Side-chain edits in a minibinder against the CysJI operon transcriptional activator

The target was the CysJI operon transcriptional activator from Eubacteriales.

Target sequence: MLDQKLQTFLTVVELRSYTLAAQALHITQPAVSQHIRKLEEHYGSQLIDFTGHQLALTRAGELMYRYATFQAANEHRLLEQLNQSAQTLRVGATLSIADYYLPPLLAPFLAQSFRPLALHVGNTEGMLSACIRGELDCALIEGIFYDNDFCSHIFHTARFLPVAAASHPLSQKEHRLTDLFSYPLILREPGSGTRAILENRLFQAGCSPQSFSSVLECGSFRMIKELLKATHAVSFMYEQVAAQEVACGTLTYLHLSDWQILRPLYFVYPRHSMSHKACQNFYDECLCPK

Starting binder sequence: MSYEEEEREELKYLLRNALEQLEEMEEEGKSLRSKRHLLERTVAVVTFFPGISEEQKEKLKEYAEEYAETGEGVKEIIEEMLEILEQ

Predicted starting complex, target first:
Amino acid sequence: MLDQKLQTFLTVVELRSYTLAAQALHITQPAVSQHIRKLEEHYGSQLIDFTGHQLALTRAGELMYRYATFQAANEHRLLEQLNQSAQTLRVGATLSIADYYLPPLLAPFLAQSFRPLALHVGNTEGMLSACIRGELDCALIEGIFYDNDFCSHIFHTARFLPVAAASHPLSQKEHRLTDLFSYPLILREPGSGTRAILENRLFQAGCSPQSFSSVLECGSFRMIKELLKATHAVSFMYEQVAAQEVACGTLTYLHLSDWQILRPLYFVYPRHSMSHKACQNFYDECLCPK
Amino acid sequence: MSYEEEEREELKYLLRNALEQLEEMEEEGKSLRSKRHLLERTVAVVTFFPGISEEQKEKLKEYAEEYAETGEGVKEIIEEMLEILEQ
């Protein structure tokens, strides 16, 4: 059972108010304050910075919130196992993976035995947050990832490269990254793994998305590809995302002499999760190369 | 943290997780083929990492080939990769 003071901390953070937390917990506001102070004394760090009328978490508070939410979710999974309930594995996947990499793996796996799965789609940041909150057991993600609170497995490696209309002025020969800057860039929203990779590599080269003539943010690869077909814009995506359109001759990969990116695609789940064996079995049976 | 440093931290993280997976595979009696695939995927990603010299990449490929032939020394290979990245 989650400690009473940790429960109070979670409630204060979620409601952003000591007074609302006191009401929700059926205790006094001074008791809420005492719980927070005792928690801070026990761990030796300030967790909440309440300045003016705004509540904020310190760095230690962010760590404590992450710890406490994970412990609550893990206890829930333990209770499901103790009750011997049939468990649906809750799997997240990013847009690139869910639409273009996962179906060829998942379809044969389900054809052998139709298992109870719940599949959710979103960006990398959203999938990881959902795992921490216990809304997902595991996720398939891409992006720059090094979180010690997760176990991770590489299930695929994928080229990450620029794509444009097949008729694009740059389509016919090899170019340099800087040759693209005369054209608009379409990129995903913040929290997308592909956006993080793009920004990281541009910044390493001394550039940024603002180096392009203009920038459009779009949260859908389907829409991005339609906009690419109708304009001279460029976008960066995994090879398989555009493979069908390239084969059909409506889009093309742009060839850059100075852009050679191969990225891992990860299967991840929280370290020490009560679902860890179910996650490992899913990886071994569905995602691991045979 | 700089952008290059973020990718370096990612690679260290990937290598530490590969080591944990290897230890679990050995405890479960997994085949040499399974462990070889883990190493091969890990080396493939490392060879595209910016900040690893061509000499270092060739050394890592040689280590991976040696493991495929002998079935021994994967832990030592991964630990050497980590030491290279921590310099």

All structures and outcomes were computed predictions, and nothing was measured experimentally.

The first step combined E4I and E10P in the binder's first helix and was predicted to be severely damaging relative to the starting design, the initial baseline. E4 had only grazed target Q204, whereas E10 had formed a salt bridge with target R263 and hydrogen bonds with Y266 and the F145 backbone. The variant could not be placed reliably. Proline cannot make those bonds and disrupts helices, a plausible cause, although the edits were not separated.

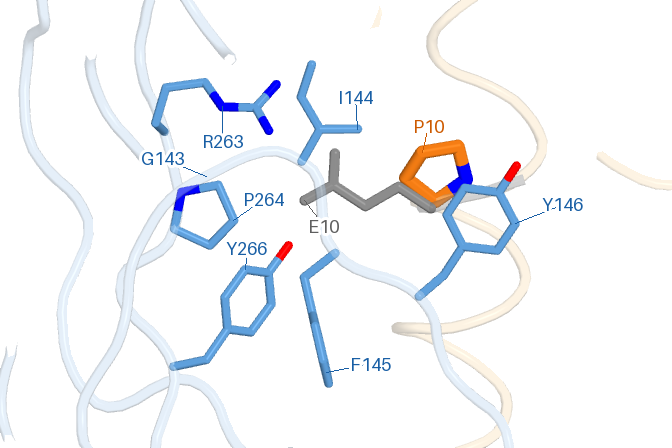
E10P is shown near target F145, R263 and Y266, with the old side chain gray, the new one orange and target residues blue. Throughout, dashed lines are the polar contacts of just the one model drawn; the text follows the consensus of the predictions, so the two can differ.

Y13K, on the same helix, was predicted to weaken binding greatly. The tyrosine had rested against target F145, Y146, D147 and S152 and hydrogen-bonded to the backbones of D147 and F150. With lysine no credible complex emerged, perhaps because a flexible chain ending in a compact amine could not replace a flat, polar-tipped ring.

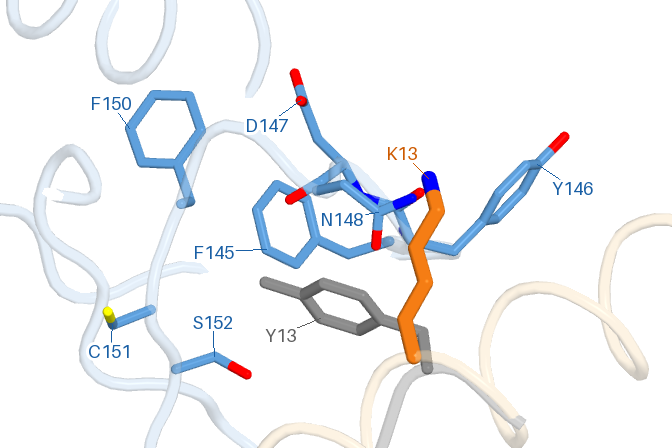
Y13K is overlaid on the baseline pose beside target Y146, D147 and F150.

The pair N17L and R41V was computed to be unfavorable. In the first helix, leucine traded a hydrogen bond to the target S152 backbone for simple packing. In the second, valine lost the arginine's bonds to target Y283 and the I154 backbone and scarcely reached T157. Either loss of polar contact could have contributed.

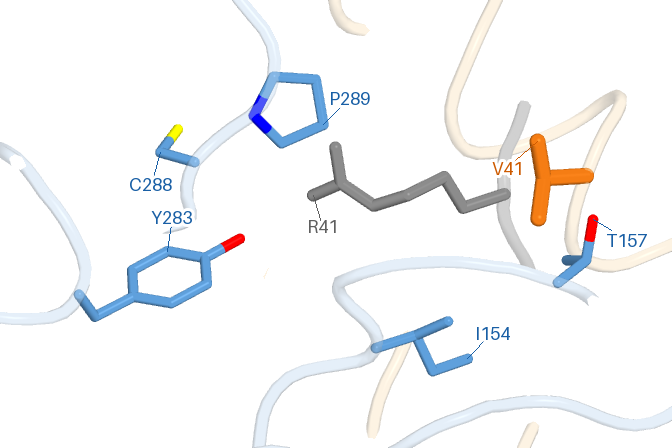
R41V is shown with target I154, T157 and Y283.

Y13R was predicted to strengthen binding and became the baseline. Arginine kept the hydrogen bonds to the target backbone at D147 and F150 and added others to N148 and S152, although it approached the similarly charged R271, which lost its salt bridge to binder E20. Given the lysine result, the benefit probably came from the flat guanidinium group and its several donors rather than from charge alone.

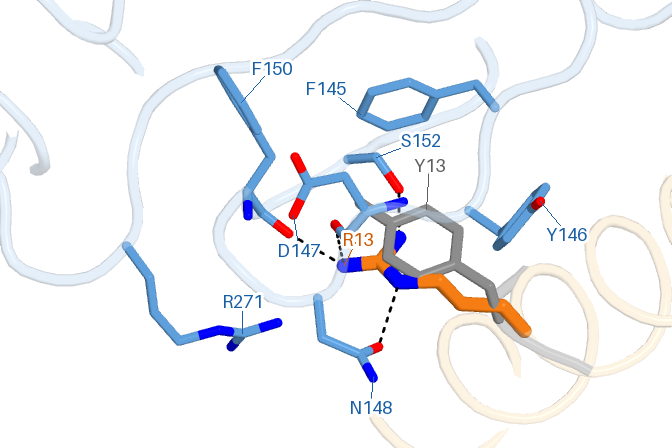
Y13R is shown among target D147, N148, F150, S152 and R271.

The next step, Q21N in the first helix, was computed to be highly unfavorable. Glutamine had hydrogen-bonded to the target S152 backbone and to H153, against which it also lay. The variant had no dependable binding geometry. Asparagine carries the same amide on a shorter chain, suggesting that reach mattered.

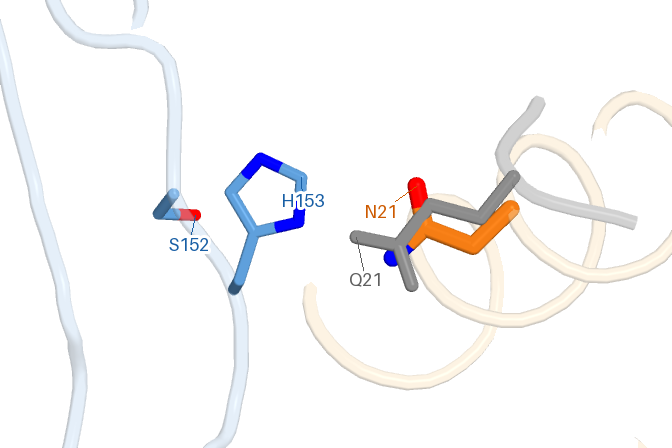
Q21N is overlaid on the baseline pose beside target S152 and H153.

In the second helix, V45L was predicted to be very damaging. Valine had touched target P264, while leucine also reached T157, L262 and R263, and the backbone hydrogen bond from binder F48 to target R201 disappeared. The wider packing did not explain so large a setback.

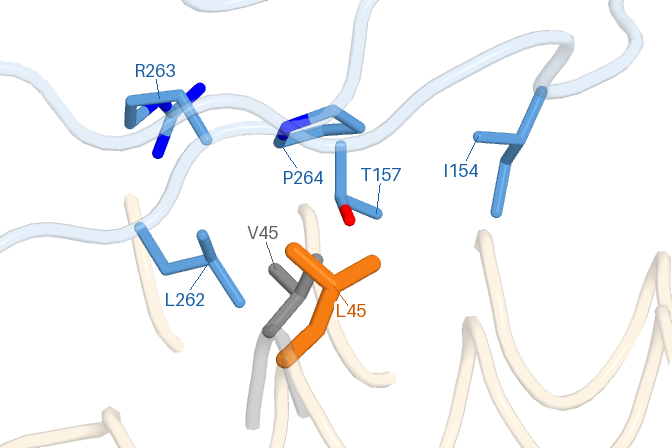
V45L is shown against target T157, L262, R263 and P264.

R41Q was predicted to weaken binding sharply. Arginine had bonded to the target I154 backbone and extended to P289. Glutamine instead lay along target I154 to T157 and bonded to T157, while the binder shifted and its Y3 and E7 lost hydrogen bonds to target N200 and Q204. The longer arginine may have helped set the binder's orientation.

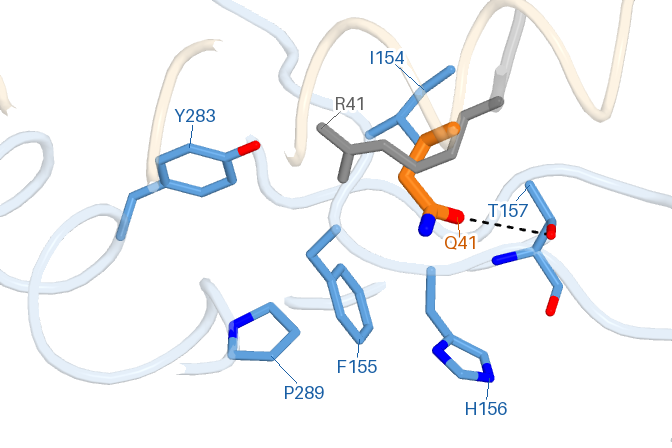
R41Q is shown with target I154, F155, H156, T157 and P289.

F48H, also in the second helix, was computed to be strongly unfavorable. Phenylalanine had covered target R159, Q260, I261 and L262, of which histidine retained only L262. The smaller, more polar ring presumably covered this surface poorly.

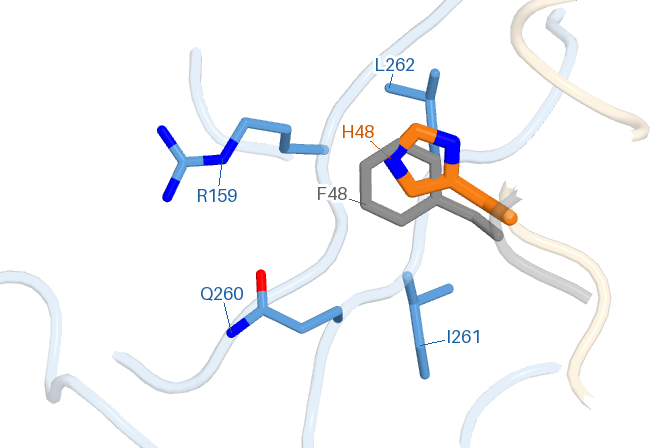
F48H is shown beside target R159, Q260, I261 and L262.

The loop edit P50I was predicted to be deeply damaging. Proline had leaned on target R201, and the isoleucine variant found no convincing position on the target. The rigid ring may have held the turn after the second helix in shape.

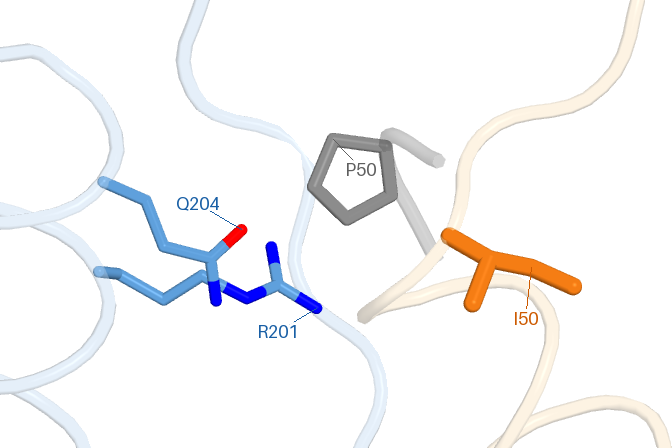
P50I is overlaid on the baseline pose near target R201 and Q204.

Together, Q21N and V45L were predicted to weaken binding drastically. The baseline contacts at stake were those of Q21 with target S152 and H153 and of V45 with target P264. No reliable complex was obtained, consistent with the poor result of each edit alone.

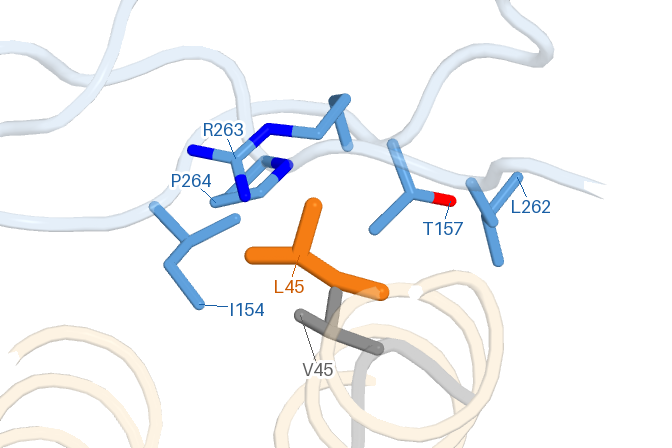
V45L is overlaid on the baseline pose near target T157, L262 and P264.

Y3K, early in the first helix, was computed to be very unfavorable. Tyrosine had packed against target N200 and F203, with a backbone hydrogen bond to N200. The variant's placement was uncertain, possibly because lysine lacked the ring's broad packing face.

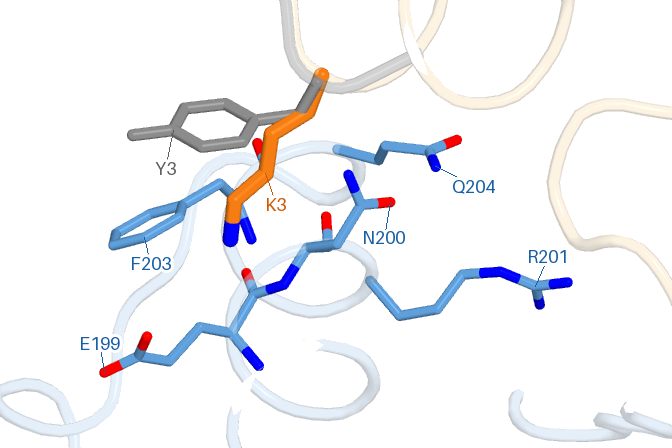
Y3K is overlaid on the baseline pose beside target N200 and F203.

Combining T42H with V45L in the second helix was predicted to be advantageous, and both joined Y13R in the baseline. Histidine packed against target I154, which threonine had only brushed, and leucine added target T157 and L262 to the P264 contact. The binder repositioned, moving its Y3 from target N200 and F203 to R201 and Q204. Because V45L alone had harmed the same baseline, T42H made the difference in this pairing, perhaps by favoring a pose that accommodated leucine. Histidine was not tested by itself.

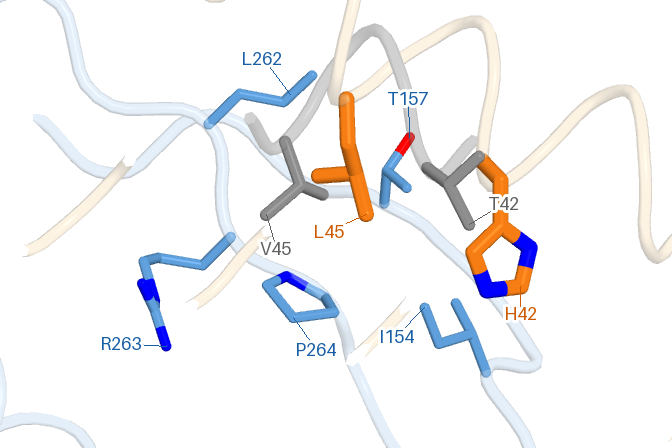
T42H and V45L are shown with target I154, T157, L262 and P264.

A step pairing M1Y with F48M was predicted to weaken binding. The binder's first residue remained marginal, skimming target F203 instead of Q204. At position 48, methionine kept target L262 but lost R159, Q260 and I261, the likelier cause, though it was not isolated.

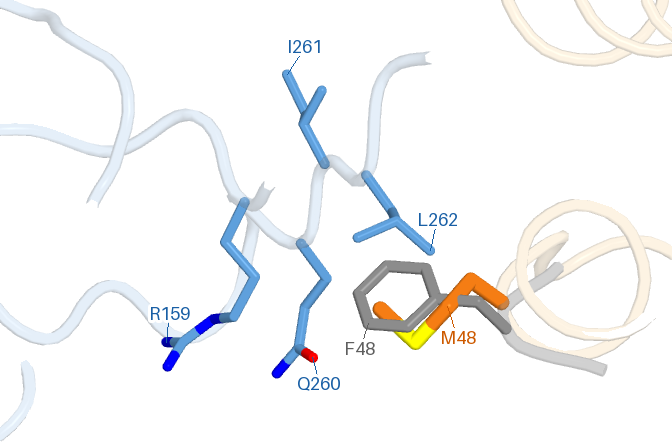
F48M is shown beside target R159, Q260, I261 and L262.

L45W was predicted to be severely damaging. Leucine had fitted against target T157, L262 and P264, whereas tryptophan gave no trustworthy arrangement. The indole was probably too bulky for this site.

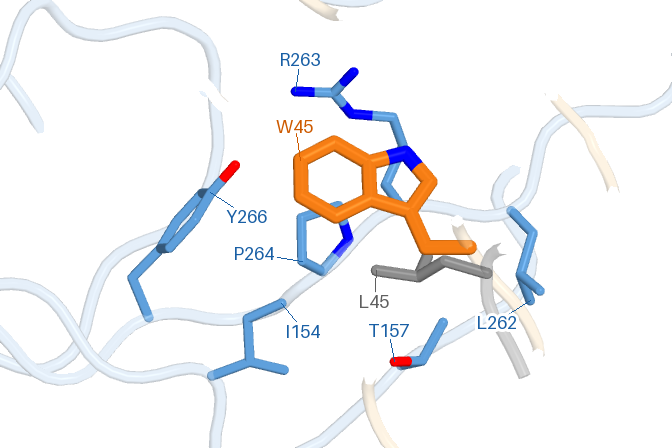
L45W is shown with target T157, L262, P264 and Y266.

F48Y was computed to be unfavorable. Tyrosine preserved the packing against target Q260, I261 and L262 but lost R159, and binder R33 lost contact with target P289. As with histidine, a more polar ring seemed to suit this patch less well.

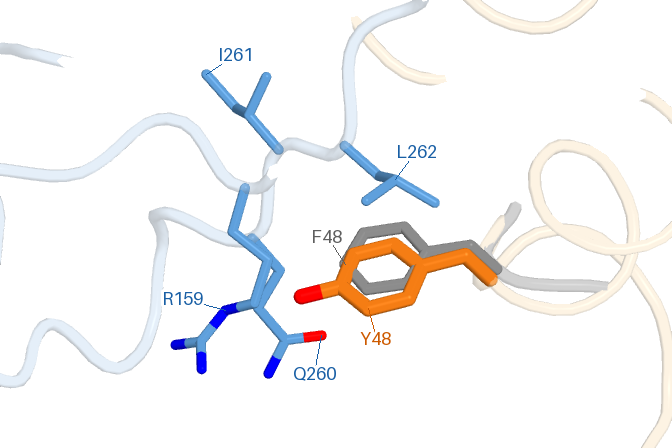
F48Y is shown beside target R159, Q260, I261 and L262.

E6N with L45M was predicted to weaken binding greatly. E6, in the first helix, had hydrogen-bonded to target Q204, and L45 had sat against target T157, L262 and P264. The variant could not be positioned with confidence. Shorter reach at position 6, loss of the branched shape at 45, or both might have been responsible.

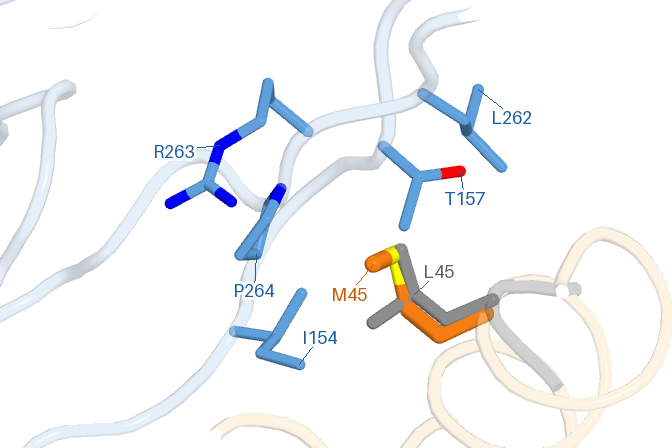
L45M is shown with target T157, L262 and P264.

The best design overall carried Y13R, T42H and V45L. It had a confidently modelled interface and was computed to be far more favorable than the start.

Final binder sequence: MSYEEEEREELKRLLRNALEQLEEMEEEGKSLRSKRHLLERHVALVTFFPGISEEQKEKLKEYAEEYAETGEGVKEIIEEMLEILEQ

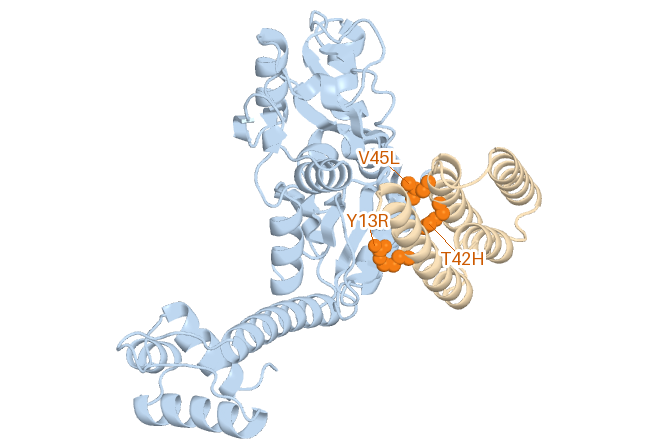
The final complex is shown with the target pale blue, the binder pale orange and side chains that differ from the start as orange spheres.

Overall, the predictions favored a binder that offered long hydrogen-bonding side chains to the target's exposed backbone. These were glutamine at 21 for target S152 and H153, arginine at 41 for target I154, F155 and Y283, and arginine at 13 beside target Y146, although the last retained only packing in the final pose. Binder N17 also bonded to target S152, and binder E6 and E10 engaged target Q204 and R263, but none of these three was edited alone.

For packing, the predictions favored phenylalanine at 48 against target R159 and Q260 to L262, and leucine at 45 against target P264 only when accompanied by histidine at 42 against target I154. They also favored keeping binder Y3 and P50. They disfavored lysine at 3 or 13, shorter side chains at 21 or 41, polar rings at 48 and tryptophan at 45.